Client: What chemical problem does this site on FliW, a flagellar assembly factor from an unclassified Oribacterium, pose for a nanobody?

Consultant: Oily strands lie beside an acidic stretch, so a binder must cover hydrophobic side chains without stranding charges. The structures and outcomes we discuss are all computed, not measured.

Client: The target sequence is: MELQTKDYGSIEYEEEDLFFFPDGLFGFPEIKHFLPLCLNEQEDSTMLLLHGVENPSIAFVVLDPFSIEPNYAPRLTPEELGYLGAGSEAELSYYVTCALKNDYLDNTVNLKCPLVMNPANRRCMQVIMEDSPYDYRKSLREFASIGEE

The starting nanobody is: QVQLQESGGGLVAAGGSLRLSCAASGNIDGIGYMGWYRQAPGKERELVASINGILPPKYADSVKGRFTISRDNAKNTVYLAMASLKPEDTAVYYCAAARWKLRPLSKSKGGAIDYWGQGTQVTVSS

Numbering runs sequentially along each chain, with no antibody scheme. Swaps are always in the binder, and each round is compared with the best design so far.

Round one is Tyr33 to Leu, Trp100 to Leu and Pro104 to Asn. Tyr33 in CDR1 touches target Asn40 and Gln42. In CDR3, Trp100 covers target Tyr8, Leu39, Asn40 and Met47, and Pro104 meets Ile11 and Asp17. Does binding strengthen or weaken?

Consultant: Neither; predicted binding stays about the same, so the starting design stays. All three positions lose contacts, but the binder shifts and its Ile54 reaches target Tyr8 and Leu39, perhaps compensating.

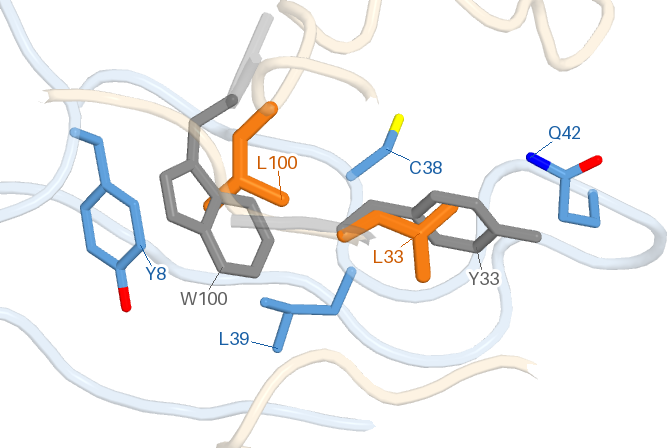
Trp100 to Leu and Tyr33 to Leu near target Tyr8, Leu39 and Gln42, with the old binder overlaid on the new pose (old side chains gray, new orange, target blue). These views use one predicted model apiece and draw its polar contacts as dashes; the text counts only contacts that most of the models share.

Client: Would Pro56 to Asn, Lys58 to Tyr and Leu102 to Met hurt? In CDR2, Pro56 rests on target Tyr104 and Ile146, and Lys58 pairs with Glu43. Leu102 in CDR3 sits among target Tyr8, Ile11, Leu37, Leu39 and Leu49.

Consultant: Yes, they are predicted to hurt. No reliable pose emerges, so any reason is tentative, but tyrosine cannot replace lysine's salt bridge.

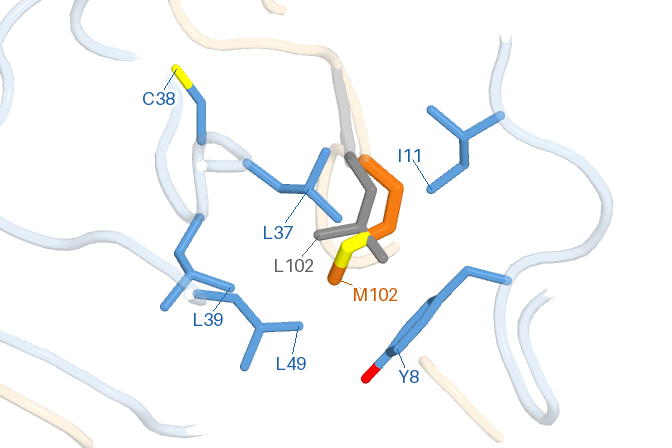
Leu102 to Met among target Tyr8, Ile11, Leu37, Leu39 and Leu49.

Client: Predict the consequence of Gly53 to Leu and Pro57 to Ile, both in CDR2. Gly53 grazes target Tyr104 and Asn107, and Pro57 leans on Tyr104.

Consultant: Probably weaker engagement, with the placement uncertain. The loop may need glycine's small size or backbone freedom.

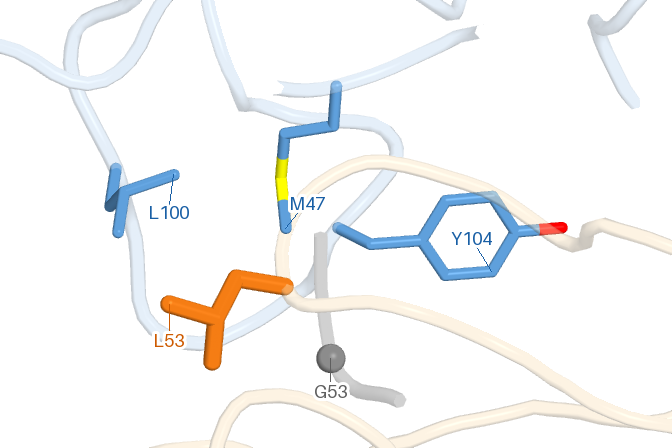
Gly53 to Leu near target Met47, Leu100 and Tyr104.

Client: Is Ile54 to Pro, Leu55 to Glu and Ala112 to Ile a downgrade? Ile54 touches target Met47 and Leu100, and its backbone hydrogen-bonds to Asn107. Leu55 contacts target Met47 and Leu63, while Ala112 in CDR3 brushes Glu41 and Gln42.

Consultant: Yes, a predicted downgrade, without a dependable pose. Glutamate would put a charge against oily residues, and proline constrains the backbone, so either could contribute.

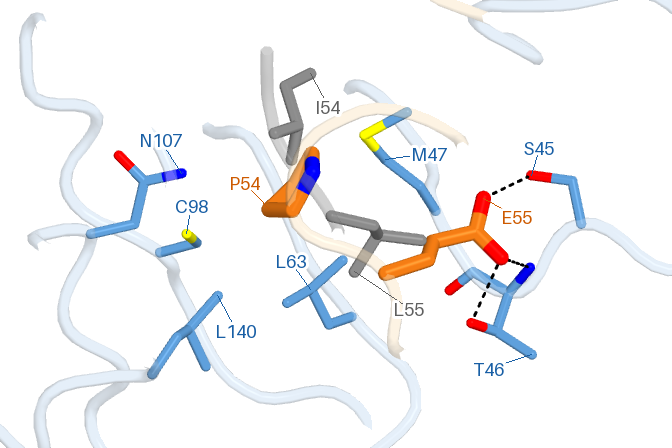
Ile54 to Pro and Leu55 to Glu near target Met47, Leu63 and Asn107.

Client: Asn52 in CDR2 hydrogen-bonds to target Glu43, and Trp100 covers the patch around target Leu39 and Met47. Do Asn52 to Val and Trp100 to Tyr bind more tightly?

Consultant: No, modelled binding is weaker and the pose is unresolved. Valine has no polar side chain to offer the acid, though the smaller ring may matter too.

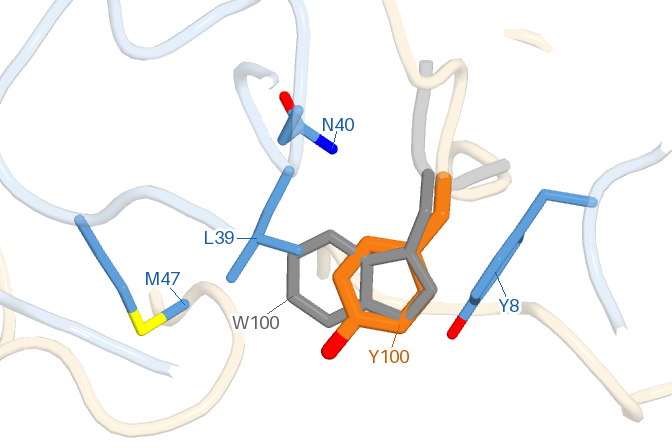
Trp100 to Tyr beside target Tyr8, Leu39, Asn40 and Met47.

Client: Would Asn52 to Phe and Leu105 to Gly be worth keeping? Asn52 has that Glu43 bond. Leu105 in CDR3 touches target Pro36 and Leu48, with a backbone bond to Pro36.

Consultant: No, predicted binding declines, and no clear arrangement appears. A hydrophobic group beside the acid is again one suspect.

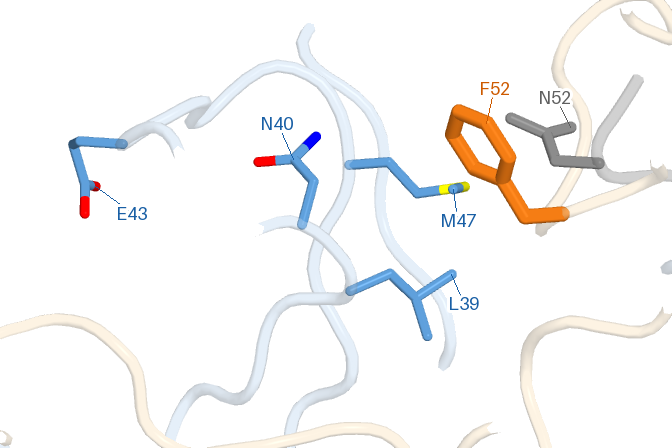
Asn52 to Phe near target Leu39, Asn40, Glu43 and Met47.

Client: Now Ile54 to Val, Pro56 to Leu and Leu102 to Ile. The old residues touch target Met47 and Leu100, Tyr104 and Ile146, and the cluster around Leu37, respectively. Stronger or weaker?

Consultant: Predicted to be stronger, so all three carry forward. Val54 keeps target Met47 and the Asn107 bond, Leu56 reaches Leu140 and Phe143, and Ile102 holds Tyr8, Leu37 and Leu39. Binder Ile51 also gains target Tyr104, though Asn52 loses its bond. Hydrophobic reshaping may improve the fit, but no single swap can be credited.

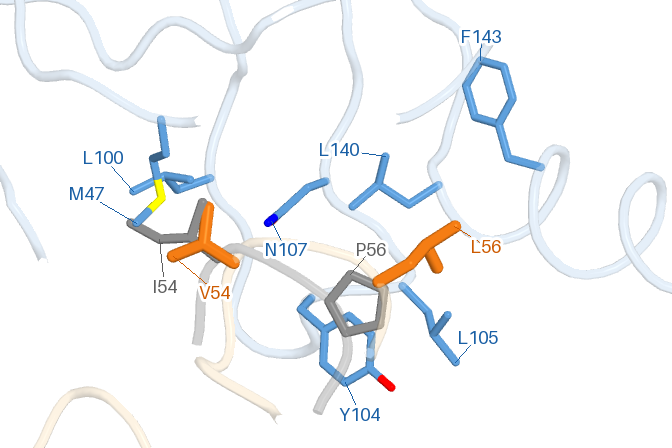
Ile54 to Val and Pro56 to Leu near target Met47, Tyr104, Leu140 and Phe143.

Client: Would Gly53 to Phe and Leu56 to Pro hurt? Gly53 still skims target Tyr104 and Asn107, and Leu56 lies against Leu140 and Phe143.

Consultant: Yes, the predicted loss is large. Phe53 adds almost no contact, Pro56 returns to target Tyr104 and Ile146, and CDR3 loses backbone bonds to Leu39 and Glu41. The bulky ring may distort CDR2.

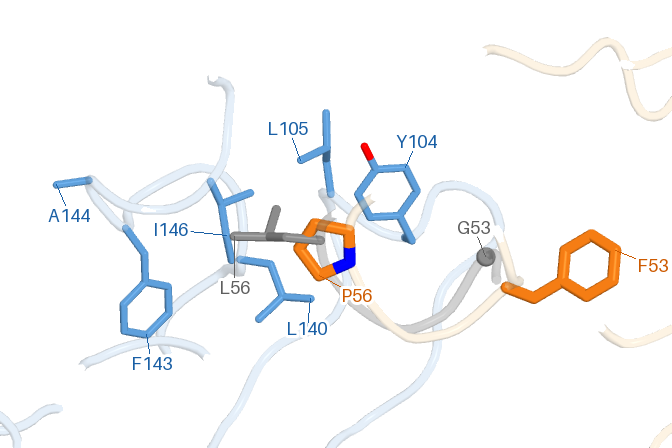
Leu56 to Pro and Gly53 to Phe near target Tyr104, Leu140, Phe143 and Ile146.

Client: What follows from Gly32 to Arg and Tyr33 to Arg? In CDR1, Gly32's backbone bonds to target Asn40, and Tyr33 touches Gln42.

Consultant: Probably much weaker engagement, with no settled pose. Adding positive charge near acids is apparently not enough, and two long side chains may crowd this spot.

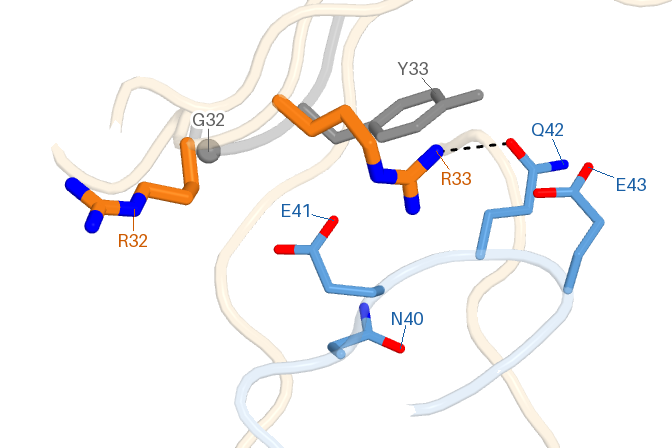
Gly32 to Arg and Tyr33 to Arg beside target Asn40, Glu41, Gln42 and Glu43.

Client: Is Gly53 to Phe, Lys107 to Val and Gly111 to Asn a downgrade? Gly53 grazes target Tyr104. In CDR3, Lys107 bonds to target Glu12's backbone, and Gly111's backbone bonds to Gln42.

Consultant: Yes, a steep one in the prediction, and the placement is unreliable. Every variant enlarging Gly53 has fared badly, although always alongside other swaps.

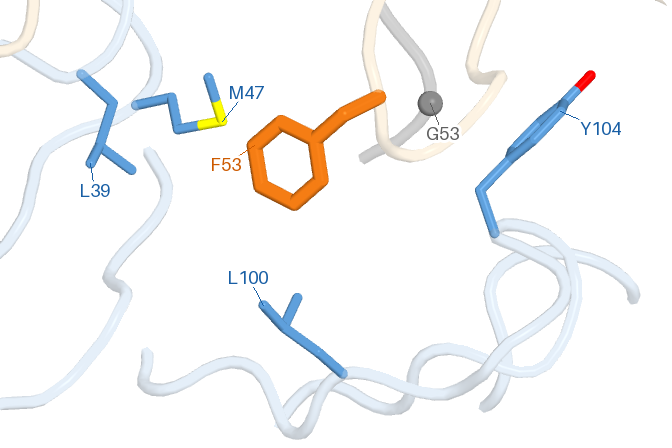
Gly53 to Phe overlaid on the earlier pose, near target Leu39, Met47, Leu100 and Tyr104.

Client: Lys58 forms a salt bridge with target Glu43, and Ala98 in CDR3 hardly reaches Gln42. Do Lys58 to Asn and Ala98 to Leu tighten binding?

Consultant: No, computed binding is weaker. The binder shifts, Leu98 meets target Glu41, and Asn58 finds no lasting partner. Trading a charge pair for an oily contact with an acid seems unfavorable.

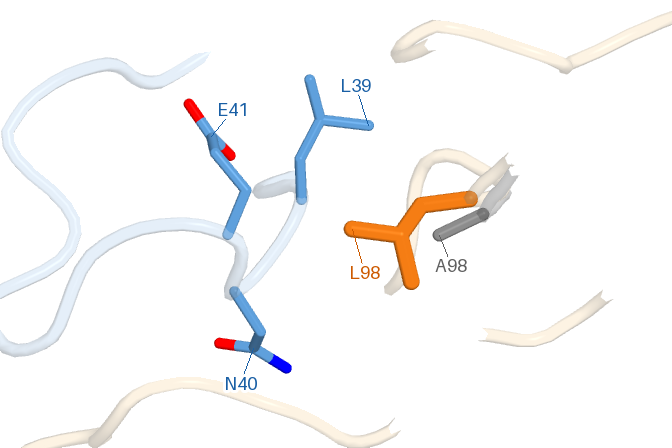
Ala98 to Leu near target Leu39, Asn40 and Glu41, with the old binder overlaid on the new pose.

Client: Are Asn52 to Leu and Trp100 to Leu worth adopting? Asn52 now only brushes target Glu43 and Met47, while Trp100 covers Leu39, Asn40 and Met47.

Consultant: No, predicted binding falls sharply, with no trustworthy pose. Leu100 was tolerated in round one, which casts suspicion on Leu52, though the background differs.

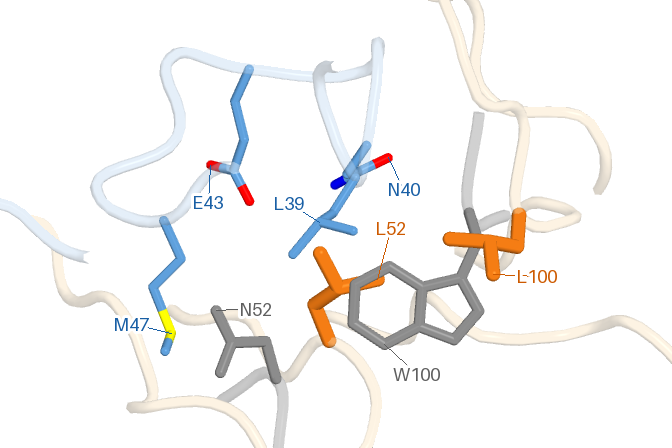
Trp100 to Leu and Asn52 to Leu near target Leu39, Asn40, Glu43 and Met47.

Client: Consider Lys58 to Tyr and Lys101 to Arg. Lys58 pairs with target Glu43, and Lys101 in CDR3 touches Glu41 and bonds backbone to backbone with Leu39. Stronger or weaker?

Consultant: Predicted to be far weaker, and the pose is uncertain. Arginine preserves the charge, so the missing Lys58 salt bridge is the likelier cause.

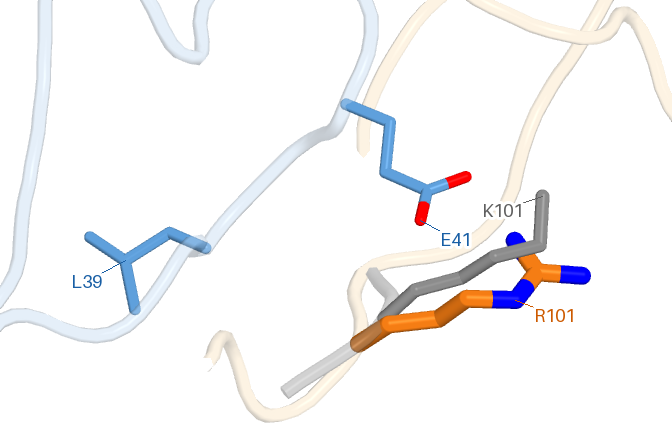
Lys101 to Arg overlaid on the earlier pose, beside target Leu39 and Glu41.

Client: Would Ile51 to Pro and Pro57 to Trp hurt? Both CDR2 residues rest on target Tyr104.

Consultant: Yes, badly, according to the prediction, which finds no convincing pose. Proline removes a backbone hydrogen-bond donor and could disturb the loop's base.

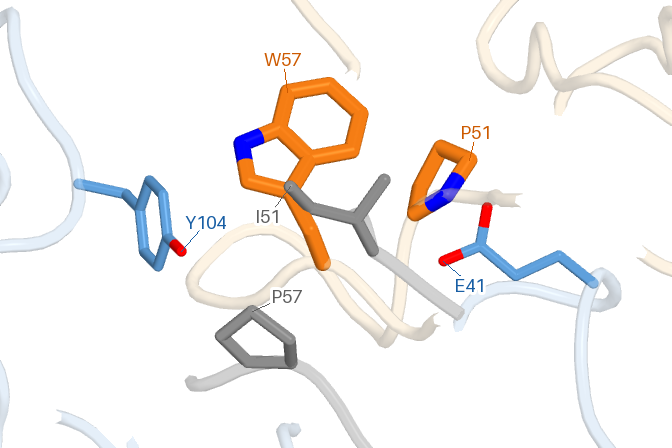
Pro57 to Trp and Ile51 to Pro, with target Glu41 and Tyr104.

Client: Predict the effect of Ile51 to Val, Pro57 to Gly and Ser108 to Thr. The first two contact target Tyr104, and Ser108 in CDR3 hydrogen-bonds to Asp44.

Consultant: Probably far weaker engagement, with the placement in doubt. Trimming both side chains may leave target Tyr104 poorly covered.

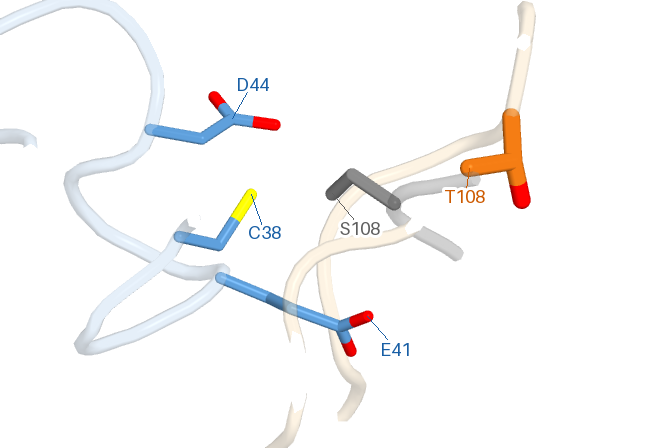
Ser108 to Thr overlaid on the earlier pose, near target Cys38, Glu41 and Asp44.

Client: Is Leu105 to Arg with Lys107 to Tyr a downgrade? Leu105 touches target Pro36, Asp44 and Leu48 and has a backbone bond to Pro36. Lys107 bonds to target Glu12's backbone.

Consultant: No, a large predicted upgrade, and both carry forward. The binder shifts, and its Tyr107 lies against target Asn40, Glu41 and Asp44, hydrogen-bonding to Asp44. Binder Gly30 gains a backbone bond to target Asp7. Tyrosine's broad ring and hydroxyl plausibly suit this acidic stretch. Arg105 has no steady partner, so contacts don't explain its role.

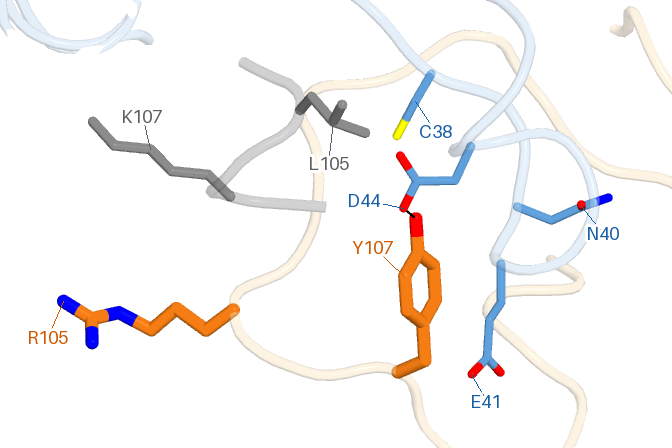
Lys107 to Tyr and Leu105 to Arg near target Cys38, Asn40, Glu41 and Asp44, with the old binder overlaid on the new pose.

Client: Leu56 now touches target Tyr104, Ile146 and Glu149, and Pro57 touches Tyr104. Do Leu56 to Pro and Pro57 to Met bind more tightly?

Consultant: Yes, modelled binding is tighter, and both are kept. Pro56 holds target Tyr104 and Ile146, and Met57 takes over on Tyr104. Flexible methionine may fit the ring better, but the contacts change too little to say. Pro56 also appeared in round eight's loss, so its value probably depends on context.

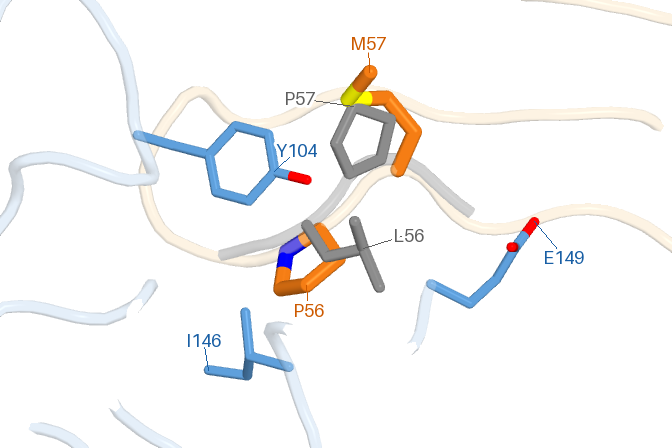
Leu56 to Pro and Pro57 to Met beside target Tyr104, Ile146 and Glu149.

Client: Which design is best overall?

Consultant: That last one, predicted to bind far better than the start, with a confidently modelled interface. It carries Val54, Met57, Ile102, Arg105 and Tyr107.

Its sequence is: QVQLQESGGGLVAAGGSLRLSCAASGNIDGIGYMGWYRQAPGKERELVASINGVLPMKYADSVKGRFTISRDNAKNTVYLAMASLKPEDTAVYYCAAARWKIRPRSYSKGGAIDYWGQGTQVTVSS

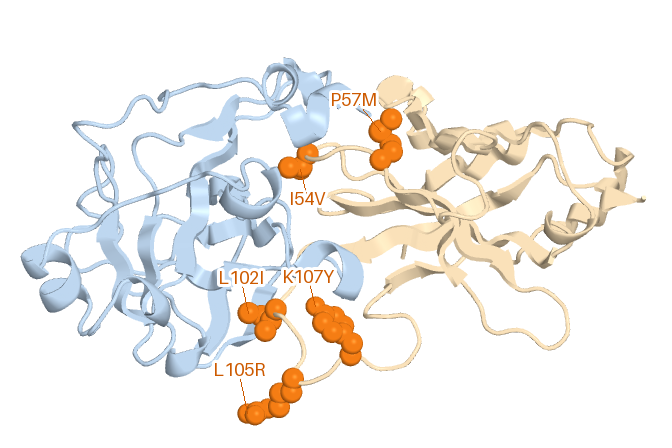
The final complex, with the target pale blue, the binder pale orange and side chains differing from the start as orange spheres.

Client: So what does this target want from a binder?

Consultant: The predictions favor hydrophobic side chains in both CDR2 and CDR3. Binder Val54 and Leu55 cover the patch around target Met47, while Pro56 and Met57 hold Tyr104. Binder Trp100 and Ile102 spread over the strands around target Leu37, anchored by Lys101's backbone bonds.

The acidic stretch favors well-placed polar partners: binder Asn52 and Lys58 for target Glu43, and binder Arg103 and Tyr107 for target Asp44.

The predictions argue against bulk at binder position 53, hydrophobic side chains at 52, losing the charge at 58, acid at 55 and paired arginines at 32 and 33. Since every round combined swaps, each of these single-position preferences remains an inference.